# Nanobody replacements against a STAS domain

The nanobody covered a largely helical, hydrophobic face of its target, a STAS domain-containing protein from a Gammaproteobacteria bacterium. All structures and binding effects described here were computed, and none was measured.

Target sequence: MSGIDDADCISAMNSQLSEGAVTRAEIVRTGEARYQVSGDLVFATVPALLQKAAPLLAQSRVVTLDLAAVGHCDSAGLALLLEWVATGASVGQRISFLNIPEALVGIARLSNAESLLPTA

Starting nanobody: QVQLVETGGGLVQAGGSLRLSCAASGNTSSINIMGWFRQAPGKQRELVAAISSGGDTIYADSVKGRFTISRDNTKGSVYLQMNSLKPEDTAVYYCAAFEISRGGSLYAYWGRGTQVTVSS

Predicted starting complex, target first:
């Protein structure tokens, strides 16, 4: 099995097994270089979302991701944001976020990140 | 600006250990999260581990139980202890530092990377 590692297979299976307990994560384009993310950003949903998002986000050099419709988050949700920034950096893409969920703010608030969050 | 310099990479036998270090310099007072990412040939850069200034940690599933991230809160340096290394851990490892801007963006600073090669 070339090109596919065990982590990808395990992530897909976990997403299927826990789909009934969590809201599937989705990403849709809502405007010029703007996308809405919805559903839960948790261990069960994040891997599939990363795969769905890759071809969509590759279309633009500047991308805004609106998180207002995101439900439950855990540390996988924070990891997702960091992964998107990292992927963008490797290809010269600029990633911005709107409406970062309170759950992710909570994960970050044991640092100075809370004082830096946008207050619009 | 923030500059990051990685050390500690090299060639190691499977089952062995390495400790990566990242020295941060420049204006580090606004850095909220530091972490390690890796990129194997032909693959995207992926999160390995991240740590907030308050000590909260995130690990990729593939390294949980084997790798430990730690941070020197005084200097903003970050370390990655890698135990039980496997050939699939072979990659260039990048140190990263993140700050959240008032506009809601995560800004990332990257080191030049250090090669880790795990032979069977």
């Amino acid at each position: 099995m070339s090109g596919i590692d065990d982590a990808d297979c395990i992530s897909a299976m976990n997403s299927q097994l826990s789909e009934g307990a969590v809201t599937r994560a989705e990403i849709v384009r809502t405007g010029e270089a703007r996308y809405q993310v919805s559903g839960d950003l948790v261990f069960a949903t994040v891997p599939a979302l990363l795969q769905k998002a890759a071809p969509l986000l590759a279309q633009s050099r500047v991308v805004t991701l609106d998180l207002a419709a995101v439900g439950h988050c855990d540390s996988a949700g924070l990891a997702l944001l960091l992964e998107w920034v990292a992927t963008g950096a490797s290809v010269g893409q600029r990633i911005s976020f709107l409406n970062i969920p309170e759950a992710l703010v909570g994960i970050a608030r044991l640092s100075n990140a809370e004082s830096l969050l946008p207050t619009a | 600006q923030v500059q990051l310099v990685e050390t500690g990479g090299g060639l190691v036998q499977a089952g062995g250990s390495l400790r990566l270090s990242c020295a941060a310099s420049g204006n580090t007072s606004s850095i909220n999260i530091m972490g390690w990412f890796r990129q194997a040939p032909g693959k995207q850069r992926e999160l390995v581990a991240a740590i907030s200034s308050g000590g909260d940690t995130i690990y990729a599933d593939s390294v949980k139980g084997r790798f430990t991230i730690s941070r020197d809160n005084t200097k903003g340096s970050v370390y990655l202890q890698m135990n039980s290394l496997k050939p699939e851990d072979t990659a260039v490892y990048y140190c990263a530092a993140f700050e959240i801007s008032r506009g809601g963006s995560l800004y990332a600073y990257w080191g030049r990377g250090t090669q880790v090669t795990v032979s069977s």

Residues are numbered sequentially along each chain, not by an antibody scheme. Initially, the binder's Ile33 and Ile58 rested on target Leu78, Phe37 and Phe98 on target Leu82, and framework Leu47 and Trp110 along the same helix. Each mutant was made from, and compared with, the best design so far, called the template.

## Leucine in place of Ser101

Leucine in place of the binder's Ser101 produced looser predicted binding than the template. This CDR3 serine had no steady target contact, and the mutant could not be placed confidently, so contacts did not explain the loss.

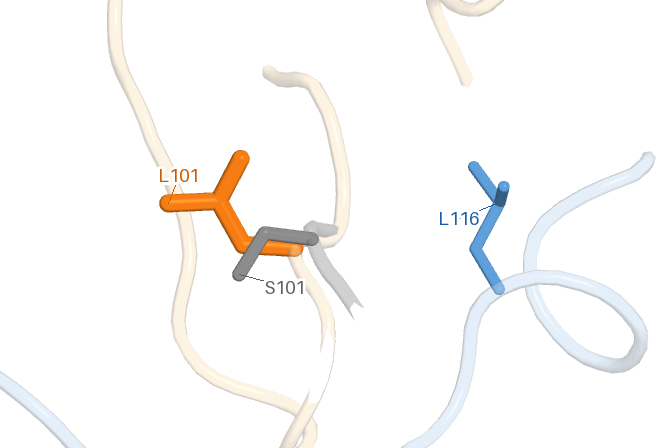
Leucine in place of Ser101, overlaid on the template's pose near target Leu116, with the old side chain gray, the new orange and target residues blue. Throughout, dashed lines are the polar contacts of just the one model drawn; the description keeps to bonds found in a majority of the models.

## Valine in place of Leu106

Judged against the template, valine in place of CDR3 Leu106 diminished predicted binding. Leucine had lain against target Val85 and Phe97. The shorter valine may have fallen short of them, although its pose was too uncertain to tell.

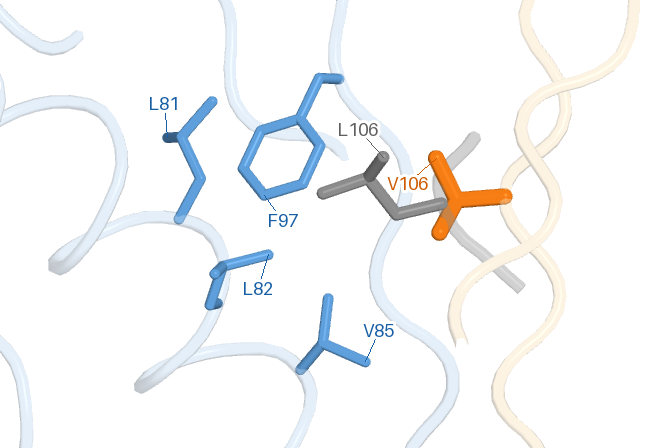
Valine in place of Leu106, overlaid on the template's pose beside target Val85 and Phe97.

## Threonine in place of Ser52

With threonine in place of CDR2 Ser52, modelled binding was probably tighter. Serine had made no lasting contact. In a shifted pose, threonine hydrogen-bonded to the backbone of target Ile107 and nestled against Ile107 and Ala108, while binder Ser53 gained a hydrogen bond to the Ala108 backbone. The added methyl plausibly supplied packing without sacrificing the hydroxyl. This mutant became the template.

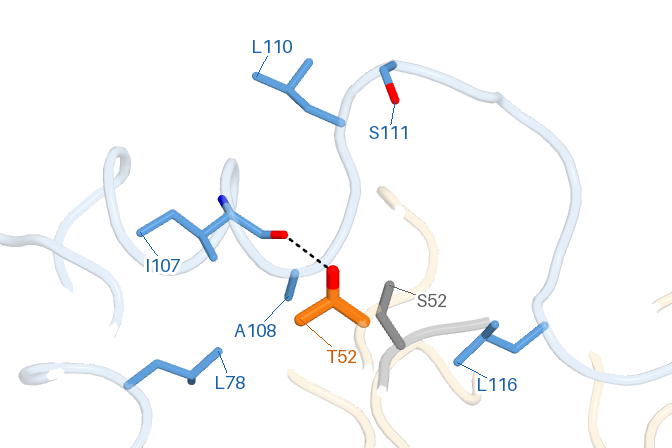
Threonine in place of Ser52, beside target Ile107 and Ala108.

## Isoleucine in place of Ser101

Isoleucine in place of the binder's Ser101 sharply reduced predicted binding. Serine now grazed target Val105 and Arg109, and the mutant had no reliable pose. Like leucine, isoleucine may have been too bulky or hydrophobic here.

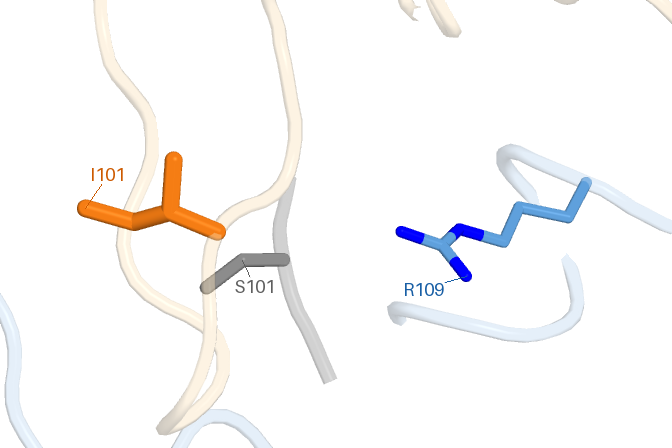
Isoleucine in place of Ser101, overlaid on the template's pose near target Arg109.

## Isoleucine, aspartate, valine and arginine at 28, 32, 53 and 104

Isoleucine in place of Thr28, aspartate in place of Asn32, valine in place of Ser53 and arginine in place of Gly104 together produced far tighter predicted binding.

In CDR1, Ile28 gave up threonine's hydrogen bond to the target Pro118 backbone, while Asp32 formed a salt bridge with target Arg109, which asparagine had merely leaned on. Val53 lost serine's side-chain bond to target Ala108, kept the backbone one and met Arg109. In CDR3, where glycine had only brushed the target, Arg104 lay along target Asn99 and Ile100, bonded backbone to backbone with the latter and formed a salt bridge with Glu102.

Complementary charges probably helped, but no replacement could be credited alone. All four were carried forward.

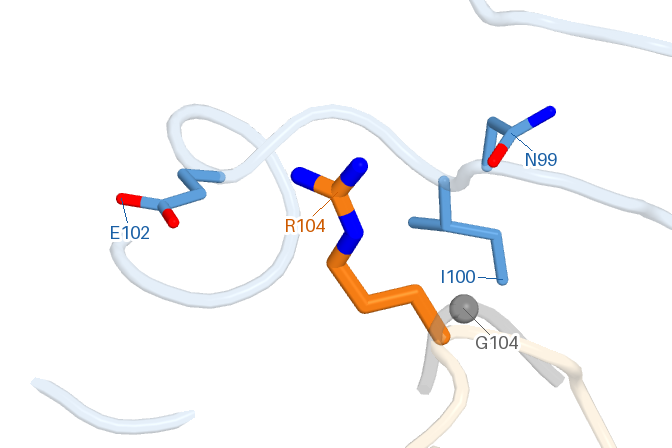
Arginine in place of Gly104, beside target Asn99, Ile100 and Glu102.

## Arginine in place of Ile100

Against the new template, arginine in place of the binder's Ile100 greatly diminished predicted binding. This CDR3 isoleucine had pressed against target Val105, its backbone hydrogen-bonded to Arg109. The mutant found no dependable pose, perhaps because a long, positive side chain fitted poorly between those residues.

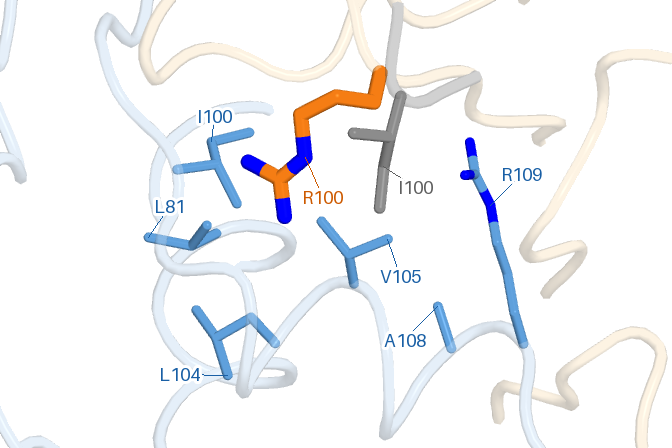
Arginine in place of binder Ile100, overlaid on the template's pose near target Val105 and Arg109.

## Proline, alanine, methionine and glycine at 33, 54, 100 and 105

A mutant with proline in place of Ile33, alanine in place of Gly54, methionine in place of Ile100 and glycine in place of Ser105 was predicted to bind far more loosely. It docked differently, with position 33 leaving target Leu78 and Ala108 for Gln51 and Pro55. Binder position 100 lost target Val105 and Arg109, position 105 lost its hydrogen bond to the Phe97 backbone, and position 54 lost its faint contacts. Blame could not be apportioned.

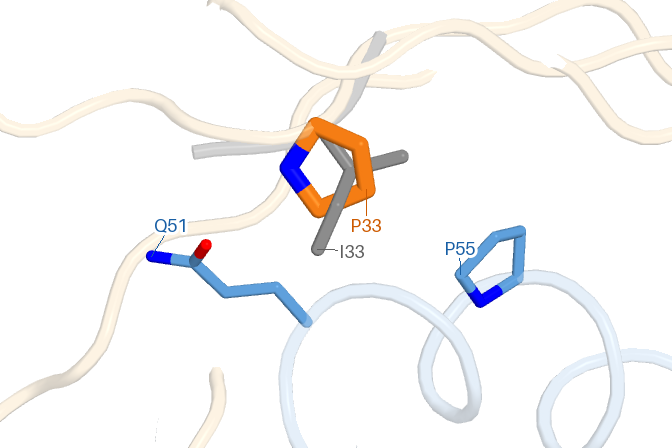
Proline in place of Ile33 near target Gln51 and Pro55, with the old binder overlaid on the new pose.

## Methionine in place of Leu106

Methionine in place of the binder's Leu106 reduced predicted binding. It kept leucine's contact with target Phe97 and also reached Leu81, Leu82 and Ile100. Those additions did not explain the loss, though the flexible chain may have fitted less snugly.

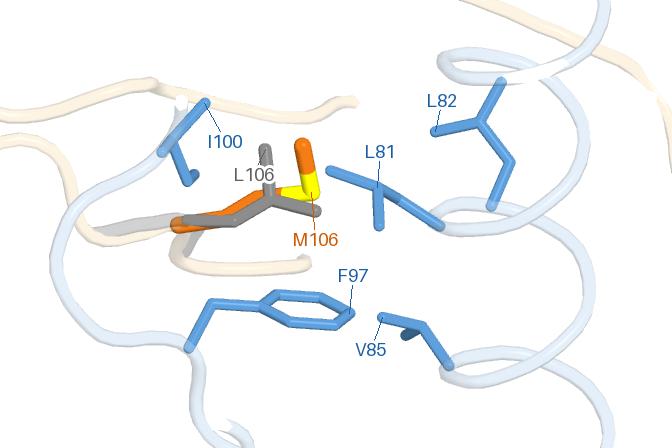
Methionine in place of Leu106, among target Leu81, Leu82, Phe97 and Ile100.

## Glycine in place of Leu106

Glycine in place of the binder's Leu106 produced far looser modelled binding. A backbone hydrogen bond to target Phe97 replaced the side-chain packing, and binder Arg104 lost its salt bridge to Glu102, although new contacts appeared elsewhere. Taken with valine and methionine, this suggested that leucine's size and shape both mattered.

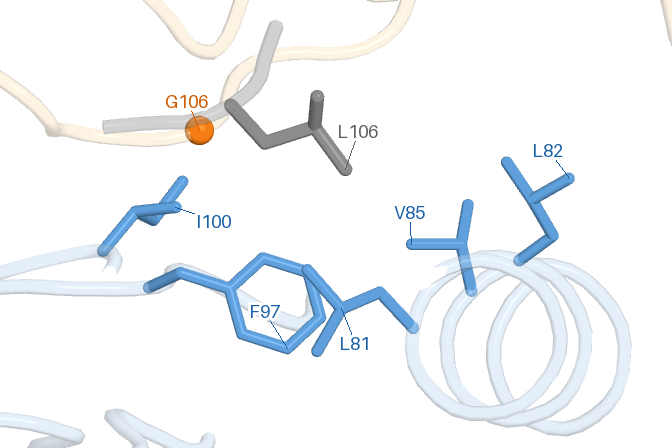
Glycine in place of Leu106, near target Val85 and Phe97.

## Leucine in place of Val53

Compared with the template, leucine in place of the binder's Val53 diminished predicted binding. Both residues bonded to the target Ala108 backbone and rested against Arg109, so the contacts left the difference unexplained.

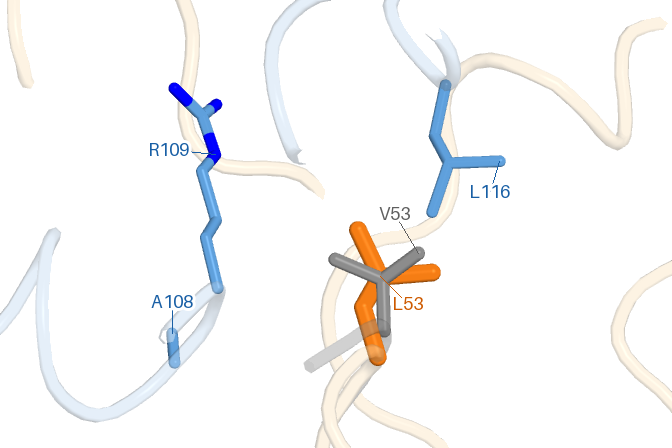
Leucine in place of Val53, beside target Ala108 and Arg109.

## Valine in place of Ile100

With valine in place of the binder's Ile100, modelled binding was probably much looser. No trustworthy pose emerged to preserve the contacts with target Val105 and Arg109. Valine is just one carbon smaller, so hydrophobicity alone appeared insufficient.

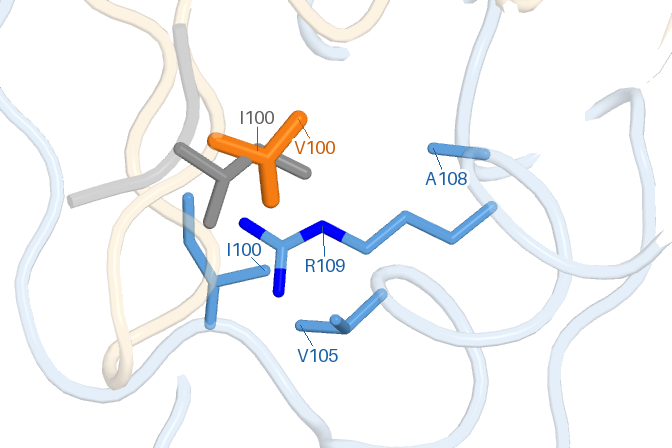
Valine in place of binder Ile100, overlaid on the template's pose near target Val105 and Arg109.

## Leucine in place of Asp56

Leucine in place of CDR2 Asp56 improved predicted binding. Aspartate had skimmed target Ile107, Leu110 and Asn112, and leucine touched Ser75 and Ile107 just as lightly. However, binder Thr52 and Gly54 gained hydrogen bonds to the target Ala108 backbone, while Ile58 lost Ala79. Removing a charge beside hydrophobic residues may have let the loop settle. This mutant became the template.

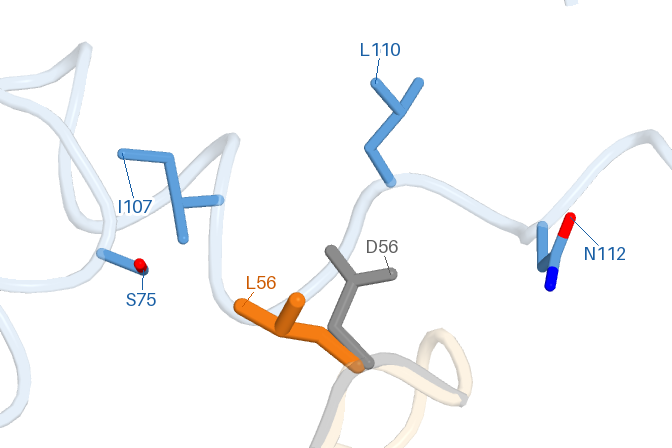
Leucine in place of Asp56, near target Ser75, Ile107, Leu110 and Asn112.

## Phenylalanine, serine, aspartate and alanine at 29, 53, 56 and 57

Phenylalanine in place of Ser29, serine in place of Val53, aspartate in place of Leu56 and alanine in place of Thr57 produced far looser predicted binding. The pose shifted: Ser53 lacked valine's contact with target Arg109, Asp56 met target Ile10, and binder Thr52 and Gly54 lost their bonds to Ala108. Positions 29 and 57 made no steady contact before or after, which suggested, without isolating, a role for the two reversions.

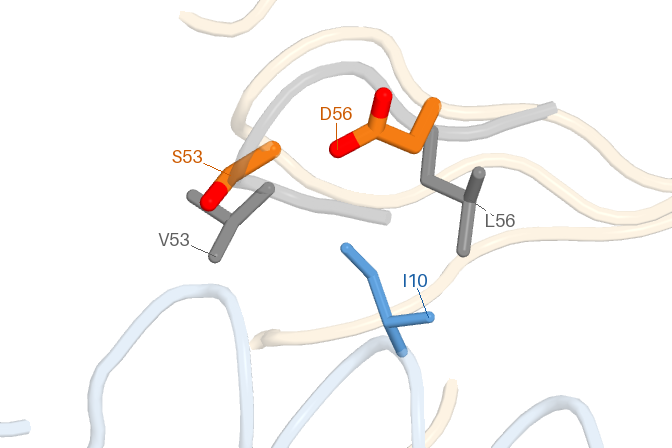
Aspartate in place of Leu56 and serine in place of Val53, with target Ile10 drawn and the old binder overlaid on the new pose.

## Serine in place of Asp32

Judged against the template, serine in place of the binder's Asp32 greatly diminished predicted binding. Serine touched target Ala108, but the salt bridge to Arg109 vanished, as did the bonds from binder Thr52 and Gly54 to Ala108. The charge pair thus seemed to steady CDR2 as well.

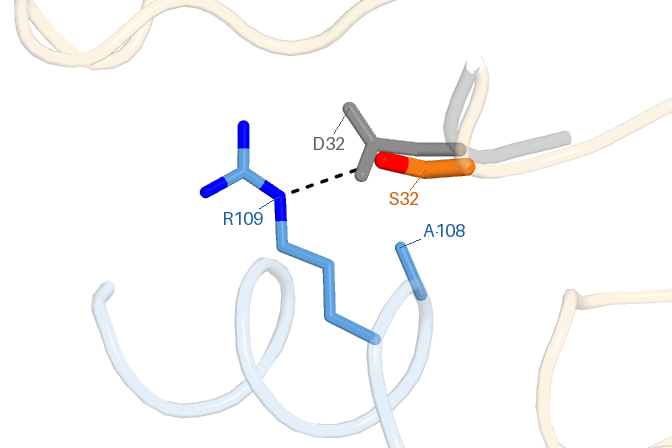
Serine in place of Asp32, beside target Ala108 and Arg109.

## Methionine in place of Ile100

With methionine alone in place of the binder's Ile100, modelled binding was probably far looser. As with arginine and valine, the pose became uncertain, suggesting that the site by target Val105 and Arg109 needed isoleucine's particular length and branching.

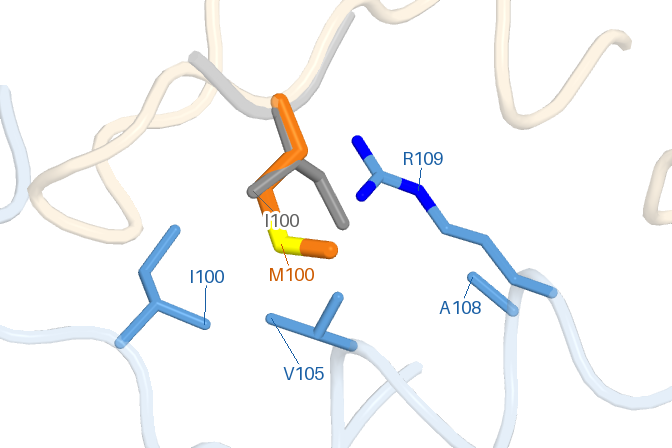
Methionine in place of binder Ile100, overlaid on the template's pose near target Val105 and Arg109.

## Serine in place of Tyr107

Serine in place of CDR3 Tyr107 did essentially nothing to predicted binding. Neither side chain engaged the target steadily, and the template kept its tyrosine.

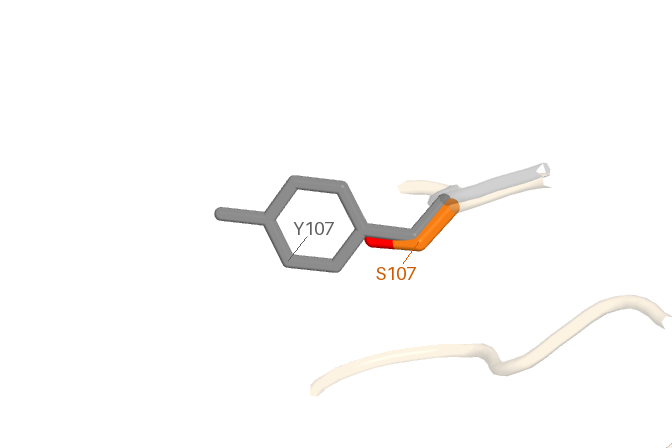
Serine in place of Tyr107, with no target residue close enough to draw.

## Leucine, phenylalanine, arginine and alanine at 33, 56, 100 and 106

Leucine in place of Ile33, phenylalanine in place of Leu56, arginine in place of Ile100 and alanine in place of Leu106 produced far looser predicted binding. The original residues had touched target Leu78, Ile107, Val105 and Phe97, respectively, but the mutant could not be positioned reliably. Arginine at 100 had already been damaging alone, so little could be inferred about the others.

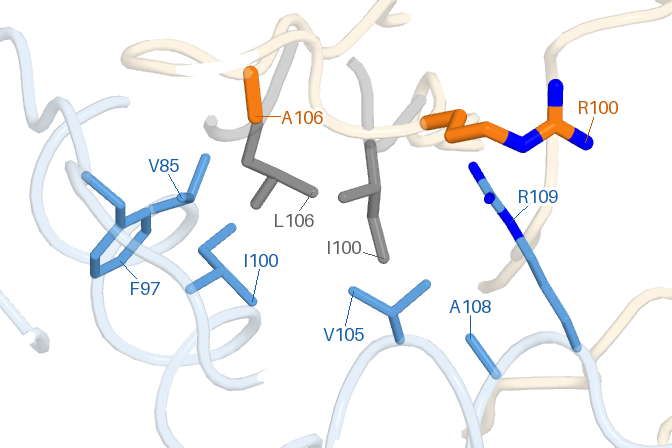
Alanine in place of Leu106 and arginine in place of binder Ile100, overlaid on the template's pose near target Phe97, Val105 and Arg109.

## What the predictions favored

The best design carried Ile28, Asp32, Thr52, Val53, Leu56 and Arg104. It had a confidently modelled interface and far tighter predicted binding than the starting nanobody.

Final nanobody: QVQLVETGGGLVQAGGSLRLSCAASGNISSIDIMGWFRQAPGKQRELVAAITVGGLTIYADSVKGRFTISRDNTKGSVYLQMNSLKPEDTAVYYCAAFEISRGRSLYAYWGRGTQVTVSS

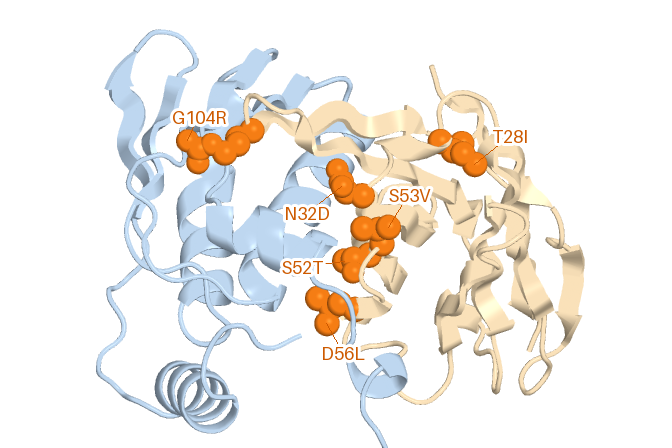
The final complex, with the target pale blue, the binder pale orange and side chains that differ from the start as orange spheres.

The predictions favored hydrophobic cover for the target helix from Leu78 to Ala89, supplied by binder Ile33, Phe37, Leu47, Ile58, Phe98 and Trp110, though none of these was varied alone. In CDR3, they favored isoleucine at 100 against target Val105 and leucine at 106 against Phe97. In CDR2, threonine at 52, valine at 53 and leucine rather than aspartate at 56 suited the surface around target Ile107 to Arg109. Aspartate at 32 matched target Arg109, and arginine at 104 matched Glu102, although the arginine was never tested alone.

The changes to avoid were large hydrophobic residues at binder position 101, leucine at 53, loss of the negative charge at 32, and even conservative replacements at 100 or 106.